# Reading an acidic helical surface with a nanobody

How does a small protein hold on to a surface that is greasy and negatively charged at once? That is the problem posed here by the target, a Knr4/Smi1-like domain-containing protein. Its binding site is mostly helical. Leucine, isoleucine and methionine side chains offer oily ground, but glutamates and an aspartate sit among them, with a few lysines nearby. A binder has to cover the oily parts without setting its own negative charge against the target's.

The binder is a nanobody, a single antibody domain that makes contact mainly through three loops, CDR1, CDR2 and CDR3. All structures and binding effects described here are calculated; none has been measured.

The target's sequence: MELTNDLYQLLKETNGIEGEYGDFIWSASKIKTENMNMRNIADFKDLYMPFDCLLFFADGGDGDLFGYSILNGIVQRDDIYVWNHENDSRTWVAPSLEIFMEWWKSGKITI

The starting nanobody's sequence: QVQLQESGGGLVQAGGSLRLSCAASGNTYATYSAGWYRQAPGKEREFVAAIYGGDYTYYADSVKGRFTISRDNAKNTVYLQMNSLKPEDTAVYYCASGFRKYWGQGTQVTVSS

Computed backbone of the complex, before any changes:
């Protein structure tokens, strides 16, 4: 599972970003572990559509997760989506990582 | 498509201060992910400081407490305030943006003892 260039470069300098209430942008190791967990938890198969379409990398603080879309096994676009843990929706929130980080902090993105 | 231009370098005595500027053009979000890097003669380019969307800032250990990165998104400009300068801070300083996709030409900082 490959990170985008933008996310790779961010993690190379920071190894993740802590938000106000815990991890915001996950470390590279946490990204690997959490995406593996999301795909392998048996109880999730009864609750949610498969997560093969998303590479999660950030936490909204309420159980919702942010991720890139995956098509044909790879991330092909810079757009960022939010997965809503309550209703399983997968909704566009930002056109790139650098804009996502600004919009999230400023409150332009609401979940 | 983004162009970066550094300014504010020069010669300063040890213990002094200097403020670098990096003016960006080409899009309105060029300063959302920006950083400063430096390269002394005979050495590899090294990380100095970065600022990301939401004003998250990160610093190399060698400059923590002495250097401050900031930005003004309305002016599309990133700054590096350098205080308590040491001779080992002597280097060409580069601005980068877009998660190091775009680079400036560099500005020389020379700290004399």
């Amino acid at each position: 599972m490959e990170l985008t260039n933008d996310l790779y470069q961010l993690l190379k300098e920071t190894n993740g970003i802590e938000g106000e209430y815990g991890d915001f942008i996950w470390s590279a190791s946490k990204i690997k572990t959490e995406n593996m967990n999301m795909r392998n938890i048996a109880d999730f198969k009864d609750l949610y559509m498969p997560f093969d379409c998303l590479l999660f990398f950030a936490d909204g603080g309420d159980g919702d997760l942010f991720g890139y879309s995956i098509l044909n096994g790879i991330v092909q676009r810079d757009d960022i989506y939010v997965w809503n843990h309550e209703n399983d929706s997968r909704t566009w929130v930002a056109p790139s990582l650098e804009i996502f980080m600004e919009w999230w902090k400023s409150g332009k993105i609401t979940i | 498509q983004v162009q970066l231009q550094e300014s504010g370098g020069g010669l300063v005595q040890a213990g002094g201060s200097l403020r670098l500027s990096c003016a960006a053009s080409g899009n309105t979000y060029a300063t959302y992910s920006a950083g400063w890097y430096r390269q002394a003669p005979g050495k590899e380019r090294e990380f100095v400081a970065a600022i990301y969307g939401g004003d998250y800032t990160y610093y190399a250990d060698s400059v923590k407490g002495r250097f401050t990165i900031s930005r003004d998104n309305a002016k599309n400009t990133v700054y590096l305030q350098m205080n308590s300068l040491k001779p080992e801070d002597t280097a060409v300083y580069y601005c980068a943006s877009g998660f190091r996709k775009y680079w400036g030409q560099g500005t020389q900082v020379t700290v004399s003892s």

Residues are numbered sequentially along each chain, not by an antibody scheme. In the starting model, binder CDR3 residue Phe99 covers target Asp6, Gln9, Leu10, Leu97 and Glu98, while binder Arg100 pairs with target Glu13. CDR2 tyrosines lie along target Leu10, Thr14, Ile17, Phe24 and Met101, and CDR1 tyrosines meet target Glu98, Ile99 and Glu102. Each round makes one change to the template, the best design so far.

## 1. p.Phe99Asn in CDR3

What happens when the binder's aromatic Phe99 becomes a small, polar asparagine? The change brings a large predicted loss, and the template stays as it is. Phe99 rests against target Asp6, Gln9, Leu10, Leu97 and Glu98; with Asn99 the model no longer settles on a trustworthy placement. A likely reason is that asparagine is too small and too polar to replace the ring on this partly oily surface.

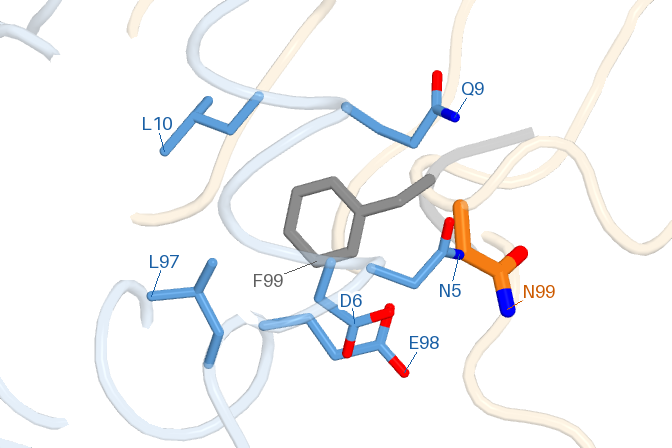
Binder p.Phe99Asn laid onto the earlier design's pose, with the old side chain in gray, the new one in orange and target residues including Asp6, Leu10, Leu97 and Glu98 in blue. These views use one predicted model apiece and draw its polar contacts as dashes; a bond that most other predictions lack is treated as absent in the text.

## 2. p.Gly54Phe in CDR2

Can CDR2 carry a large aromatic ring at position 54, where the binder has glycine? This is computed to be strongly unfavorable, so Gly54 remains. The glycine's backbone hydrogen-bonds to target Glu102. Phe54 loses that bond and lies against Glu102, Lys105 and Ser106 instead, while binder Ser33 gains a hydrogen bond to target Glu98. The added contacts do not make up the difference, perhaps because the ring is too bulky here.

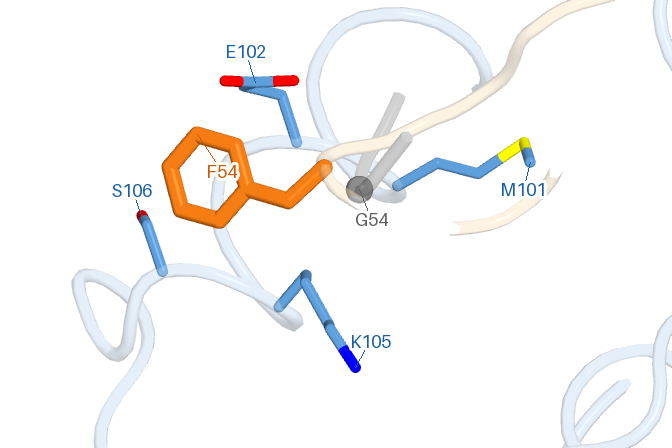
Binder p.Gly54Phe beside target Met101, Glu102, Lys105 and Ser106.

## 3. p.Arg100Met in CDR3

Does the binder need a positive charge at position 100, or will an uncharged methionine do? The predicted effect is about neutral, and the template keeps its arginine. Arg100 hydrogen-bonds to the side chain and backbone of target Gln9 and forms a salt bridge with target Glu13. Met100 only grazes those two residues. Meanwhile, binder Lys101 gains a salt bridge with target Asp6, and this new charge pairing may offset the one that is lost.

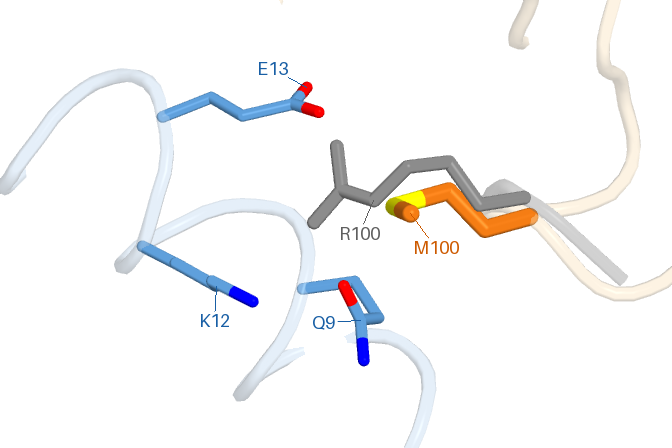
Binder p.Arg100Met near target Gln9, Lys12 and Glu13.

## 4. p.Tyr29Trp in CDR1

What does a larger aromatic side chain do at position 29? Very little: the change is computed to be neutral, and Tyr29 stays in the template. The tyrosine touches target Glu98 and Ile99, whereas Trp29 keeps only the contact with Ile99. The extra size brings no additional contact, which may be why it brings no predicted gain.

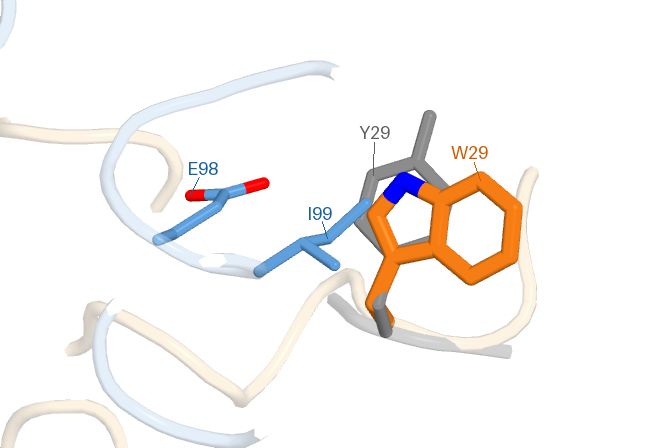
Binder p.Tyr29Trp beside target Glu98 and Ile99.

## 5. p.Gly54Trp in CDR2

How does position 54 take tryptophan, the largest of the aromatic side chains? A predicted loss follows, less severe than the one with phenylalanine, and the template is unchanged. Here the backbone hydrogen bond to target Glu102 survives, Trp54 adds contact with target Lys105, and binder Ser33 again gains a hydrogen bond to Glu98. On paper the contacts improve, so they do not explain the result. Bulk at a glycine position remains a plausible cost.

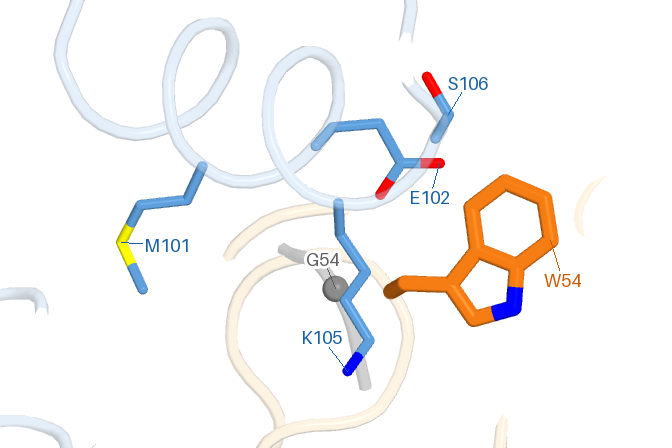
Binder p.Gly54Trp beside target Met101, Glu102, Lys105 and Ser106.

## 6. p.Tyr58Asp in CDR2

What if the binder's Tyr58 gives way to a negatively charged aspartate? The change is computed to be highly unfavorable, and the tyrosine is kept. Tyr58 lies against target Thr14 and Ile17; with Asp58 the model finds no dependable way to dock the pair. Target Glu13 and Glu18 are close to this stretch, so a likely reason is repulsion between like charges.

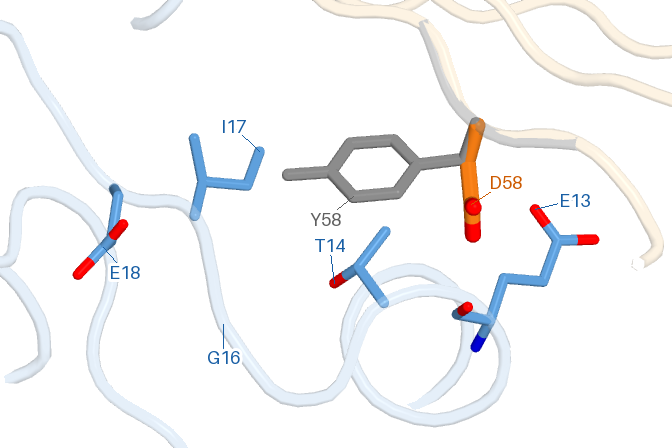
Binder p.Tyr58Asp laid onto the earlier design's pose, near target Glu13, Thr14, Gly16, Ile17 and Glu18.

## 7. p.Tyr58Lys in CDR2

What if the same tyrosine gives way to a positively charged lysine? This time there is a predicted gain, and the change enters the template. Lys58 keeps the contact with target Thr14 but gives up Ile17, while binder Tyr56 newly reaches target Met101. No salt bridge appears in the model. Even so, a positive charge plausibly suits this acidic neighborhood better than a negative one.

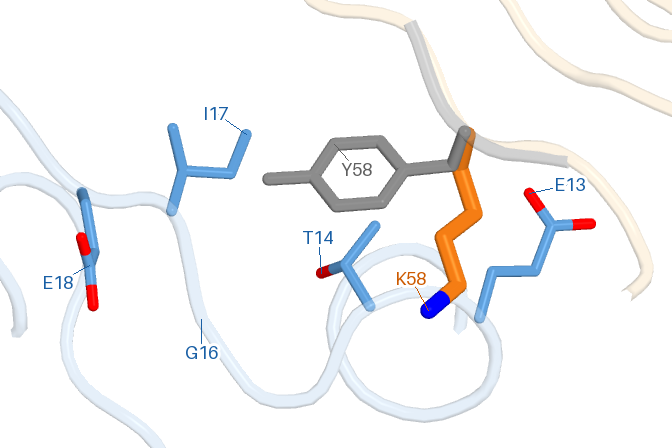
Binder p.Tyr58Lys near target Glu13, Thr14, Gly16, Ile17 and Glu18.

## 8. p.Ser33Asp in CDR1

With Lys58 now in the template, can position 33 carry a negative charge? The answer is a large predicted loss, and Ser33 stays. The serine makes only slight contact with target Glu98, yet with Asp33 the predicted complex loses its reliable arrangement. Placing one acid close to another is the probable problem.

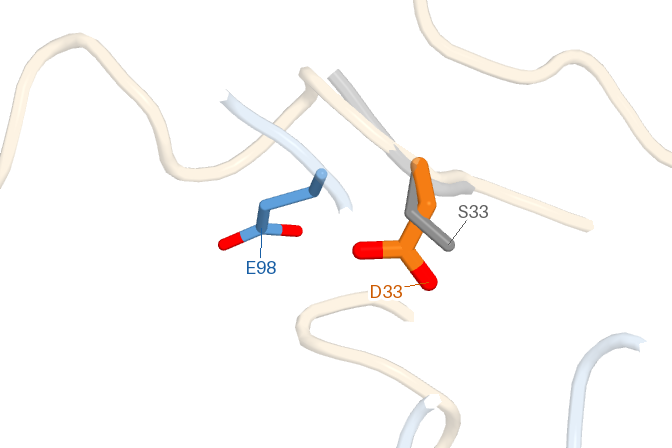
Binder p.Ser33Asp laid onto the earlier design's pose, near target Glu98.

## 9. p.Phe99Thr in CDR3

Could threonine, small but with a methyl group, stand in for Phe99? It is computed to be far less favorable than the template, which therefore keeps its phenylalanine. The ring's contacts with target Asp6, Gln9, Leu10, Leu97 and Glu98 have no trustworthy counterpart in the Thr99 model. As with asparagine, the side chain is probably too small to cover this patch, and its hydroxyl adds polarity.

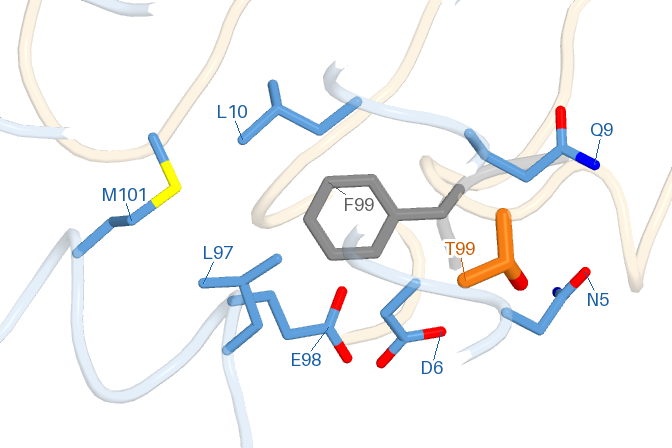
Binder p.Phe99Thr laid onto the earlier design's pose, with target residues including Asp6, Gln9, Leu10, Leu97 and Glu98.

## 10. p.Gly54Glu in CDR2

Is a negatively charged side chain useful at position 54, within range of a target lysine? A large predicted loss says otherwise, and the template holds. In the current template, the Gly54 backbone hydrogen-bonds to target Glu102 and Lys105. Glu54 keeps the first bond, lies against Lys105 and hydrogen-bonds to the backbone of target Ser106, while binder Ser33 gains contact with Glu98. In exchange, binder Tyr32 loses target Ile99, Tyr52 loses Thr14 and Tyr56 loses Met101. The new side chain seems to cost the tyrosines some of their oily contacts.

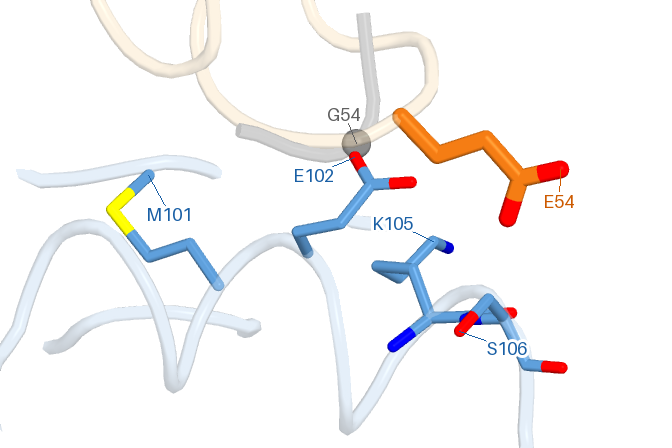
Binder p.Gly54Glu beside target Met101, Glu102, Lys105 and Ser106.

## 11. p.Ser33Asn in CDR1

What does a polar but uncharged asparagine do at position 33? It leaves the prediction about level with the template, which keeps Ser33. Asn33, like the serine, makes only slight contact with target Glu98. Around it, binder Tyr29 gains Glu98 and Tyr52 gains Ile17, while Gly54 loses its bond to Lys105, Tyr56 loses Met101 and Phe99 loses Gln9. These shifts may roughly cancel, and asparagine brings no negative charge to set against Glu98.

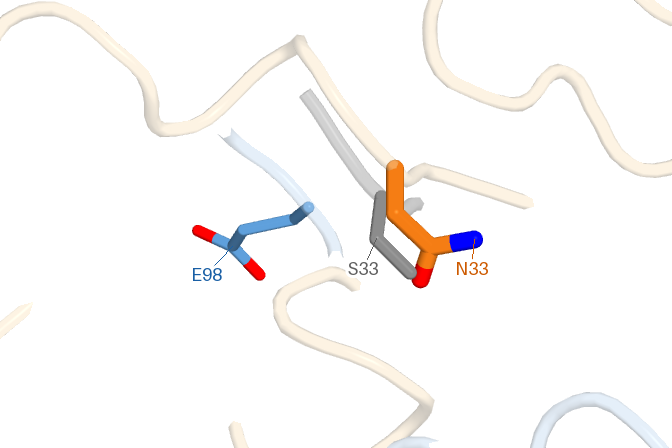
Binder p.Ser33Asn near target Glu98.

## 12. p.Gly54Ser in CDR2

Does position 54 accept serine, one of the smallest side chains? There is a predicted loss even here, so the glycine is retained. Ser54 keeps the backbone hydrogen bond to target Glu102 but not the one to Lys105. Binder Ser33 gains contact with Glu98, including a backbone hydrogen bond, yet Tyr56 loses Phe24 and Met101, and Phe99 loses Gln9. Even a small side chain appears to disturb the fit.

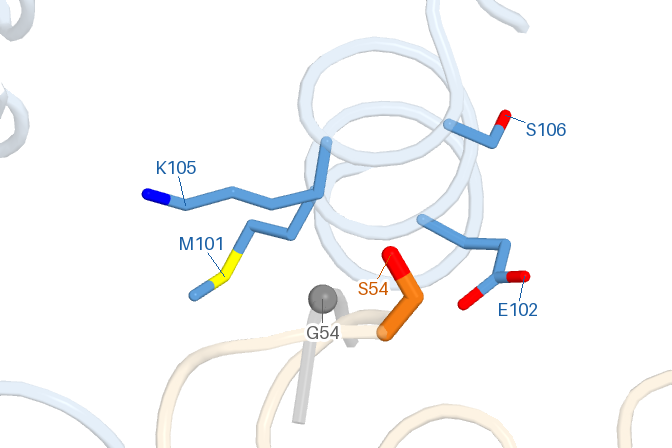
Binder p.Gly54Ser beside target Met101, Glu102, Lys105 and Ser106.

## 13. p.Phe99Gln in CDR3

Can a longer polar side chain, glutamine, do the work of Phe99? It is computed to be very unfavorable, and the template does not change. Once more, the ring's contacts with target Asp6, Gln9, Leu10, Leu97 and Glu98 give way to a model with no clear docking position. Glutamine has more reach than asparagine, so length alone does not appear to be the answer; its polar end is a likely handicap.

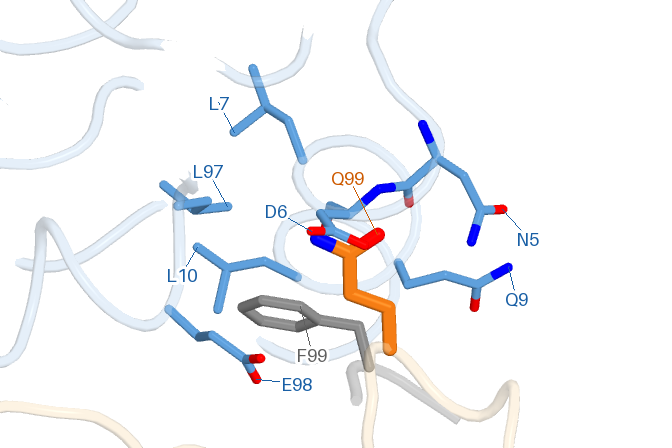
Binder p.Phe99Gln laid onto the earlier design's pose, with target residues including Asp6, Gln9, Leu10, Leu97 and Glu98.

## 14. p.Tyr29Asp in CDR1

What follows when Tyr29 becomes a small, negatively charged aspartate? A predicted gain, and the template now carries Asp29 alongside Lys58. The tyrosine's contact with target Ile99 disappears, and Asp29 itself has no lasting contact with the target. Its neighbors do more: binder Ala30 now touches Ile99, and the backbones of Tyr32 and Ser33 hydrogen-bond to target Glu98. Charge alone would argue against an acid in this area, so the benefit may come through those neighbors.

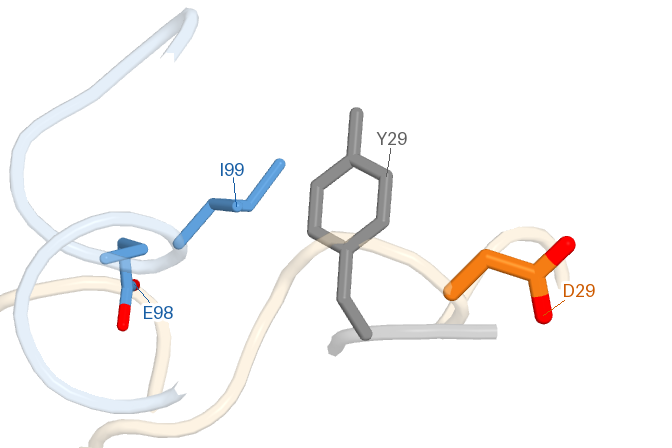
Binder p.Tyr29Asp near target Glu98 and Ile99.

## 15. p.Gly53Tyr in CDR2

Would a tyrosine at position 53, next to Gly54, find something to hold? The change results in a large predicted loss, and Gly53 stays. The glycine lies close to target Glu98, Met101 and Glu102 while making only slight contact. With Tyr53 the model offers no convincing pose, perhaps because there is too little room for a large ring.

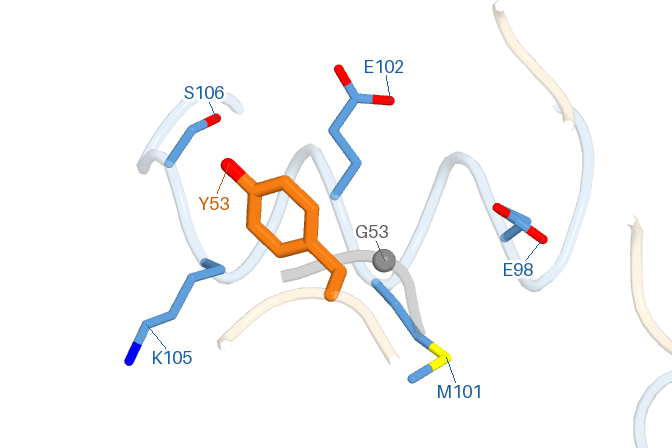
Binder p.Gly53Tyr laid beside target Glu98, Met101, Glu102, Lys105 and Ser106.

## 16. p.Tyr32Met in CDR1

Can flexible, oily methionine replace the aromatic Tyr32? It is computed to be unfavorable, and the template keeps the tyrosine. Met32 retains the backbone hydrogen bond to target Glu98 and some contact with that residue, but loses Ile99 and Glu102. Binder Ala30 also lets go of Ile99. The tyrosine's broad ring probably covers this ground better than a slim chain.

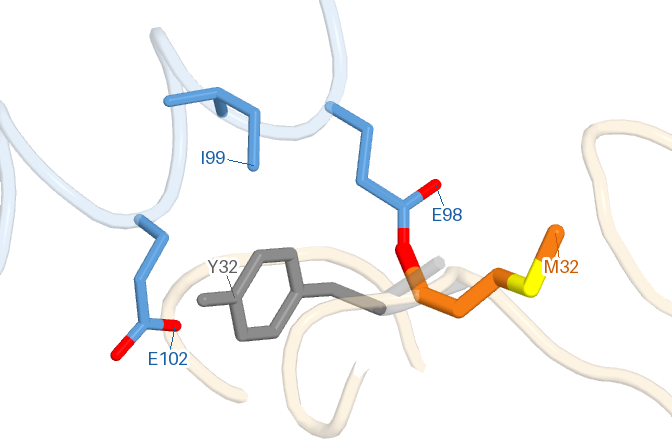
Binder p.Tyr32Met near target Glu98, Ile99 and Glu102.

## 17. p.Phe99Tyr in CDR3

Is tyrosine, which keeps the ring and adds a hydroxyl, close enough to phenylalanine at position 99? The prediction is a large loss, so Phe99 stays. Yet Tyr99 touches the same target residues: Asp6, Gln9, Leu10, Leu97 and Glu98. The contacts therefore do not explain the result. The one chemical difference is the polar hydroxyl, which may be poorly tolerated here.

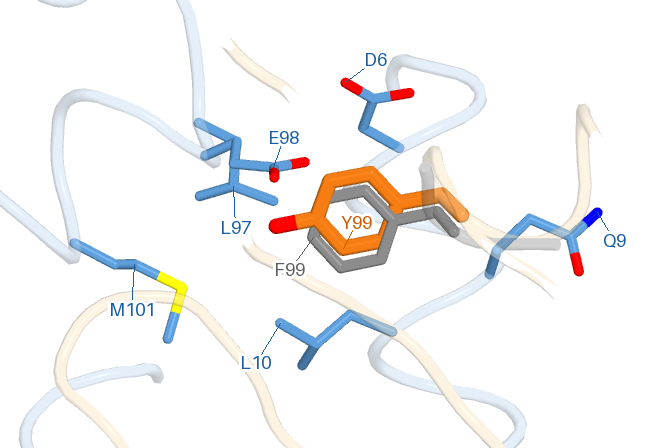
Binder p.Phe99Tyr beside target residues including Asp6, Gln9, Leu10, Leu97 and Glu98.

## 18. p.Thr31Met in CDR1

Does a longer, oilier side chain at position 31 add anything? It produces a predicted loss, and Thr31 is retained. The threonine only brushes target Glu98, and Met31 has no stable contact at all. Binder Ser33 now lies against Glu98, but the backbone hydrogen bonds from Tyr32 and Ser33 to Glu98 vanish, as does Ala30's contact with Ile99. The larger side chain may upset the arrangement of this loop.

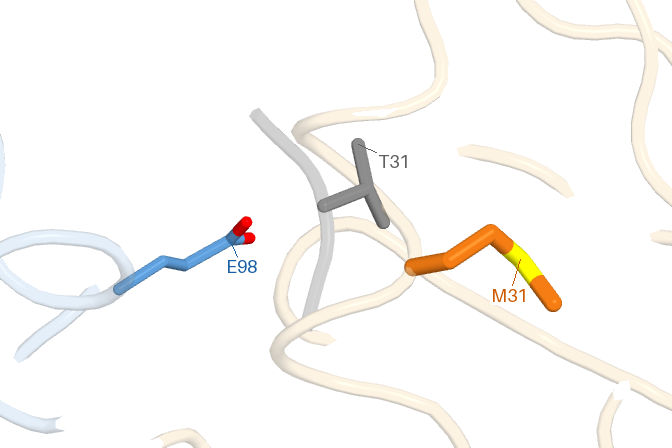
Binder p.Thr31Met near target Glu98.

## The design that remains

The best design is the starting nanobody with two changes, p.Tyr58Lys and p.Tyr29Asp. Its predicted binding is far better than the start's, though confidence in the modelled interface is only moderate.

The final nanobody's sequence: QVQLQESGGGLVQAGGSLRLSCAASGNTDATYSAGWYRQAPGKEREFVAAIYGGDYTKYADSVKGRFTISRDNAKNTVYLQMNSLKPEDTAVYYCASGFRKYWGQGTQVTVSS

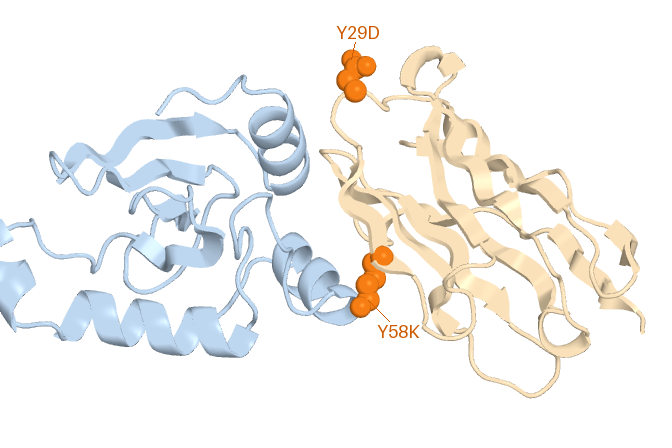
The whole final complex, with the target in pale blue, the binder in pale orange and the side chains that differ from the start as orange spheres.

## What this target wants from a binder

The predictions favor a phenylalanine at binder position 99, set against target Leu10, Leu97 and their neighbors. Asparagine, threonine, glutamine and even tyrosine all fare much worse there, so an aromatic ring without added polarity looks like the safest choice. Tyr32 also earns its place over methionine, by covering target Glu98, Ile99 and Glu102.

Charge needs care. Near target Glu13 and Glu18, position 58 favors lysine and disfavors aspartate. Next to target Glu98, position 33 accepts serine or asparagine, but not aspartate. Position 29 is the exception: aspartate is favored there although it does not hold the target itself, so a rule against every acid would be too simple. Arg100 pairs with target Glu13, yet methionine scores about level, so its charge seems replaceable, perhaps with help from Lys101.

Glycine matters in CDR2. Every side chain tried at position 54, from serine to tryptophan, is predicted to do worse, as is tyrosine at position 53. Bulk is best avoided there, and at position 31 methionine offers no advantage over threonine.

Binder Tyr52, Tyr56 and Arg71 also make modelled contacts, with Arg71 forming a salt bridge to target Glu102. None of the three has been varied, so their importance remains an open question.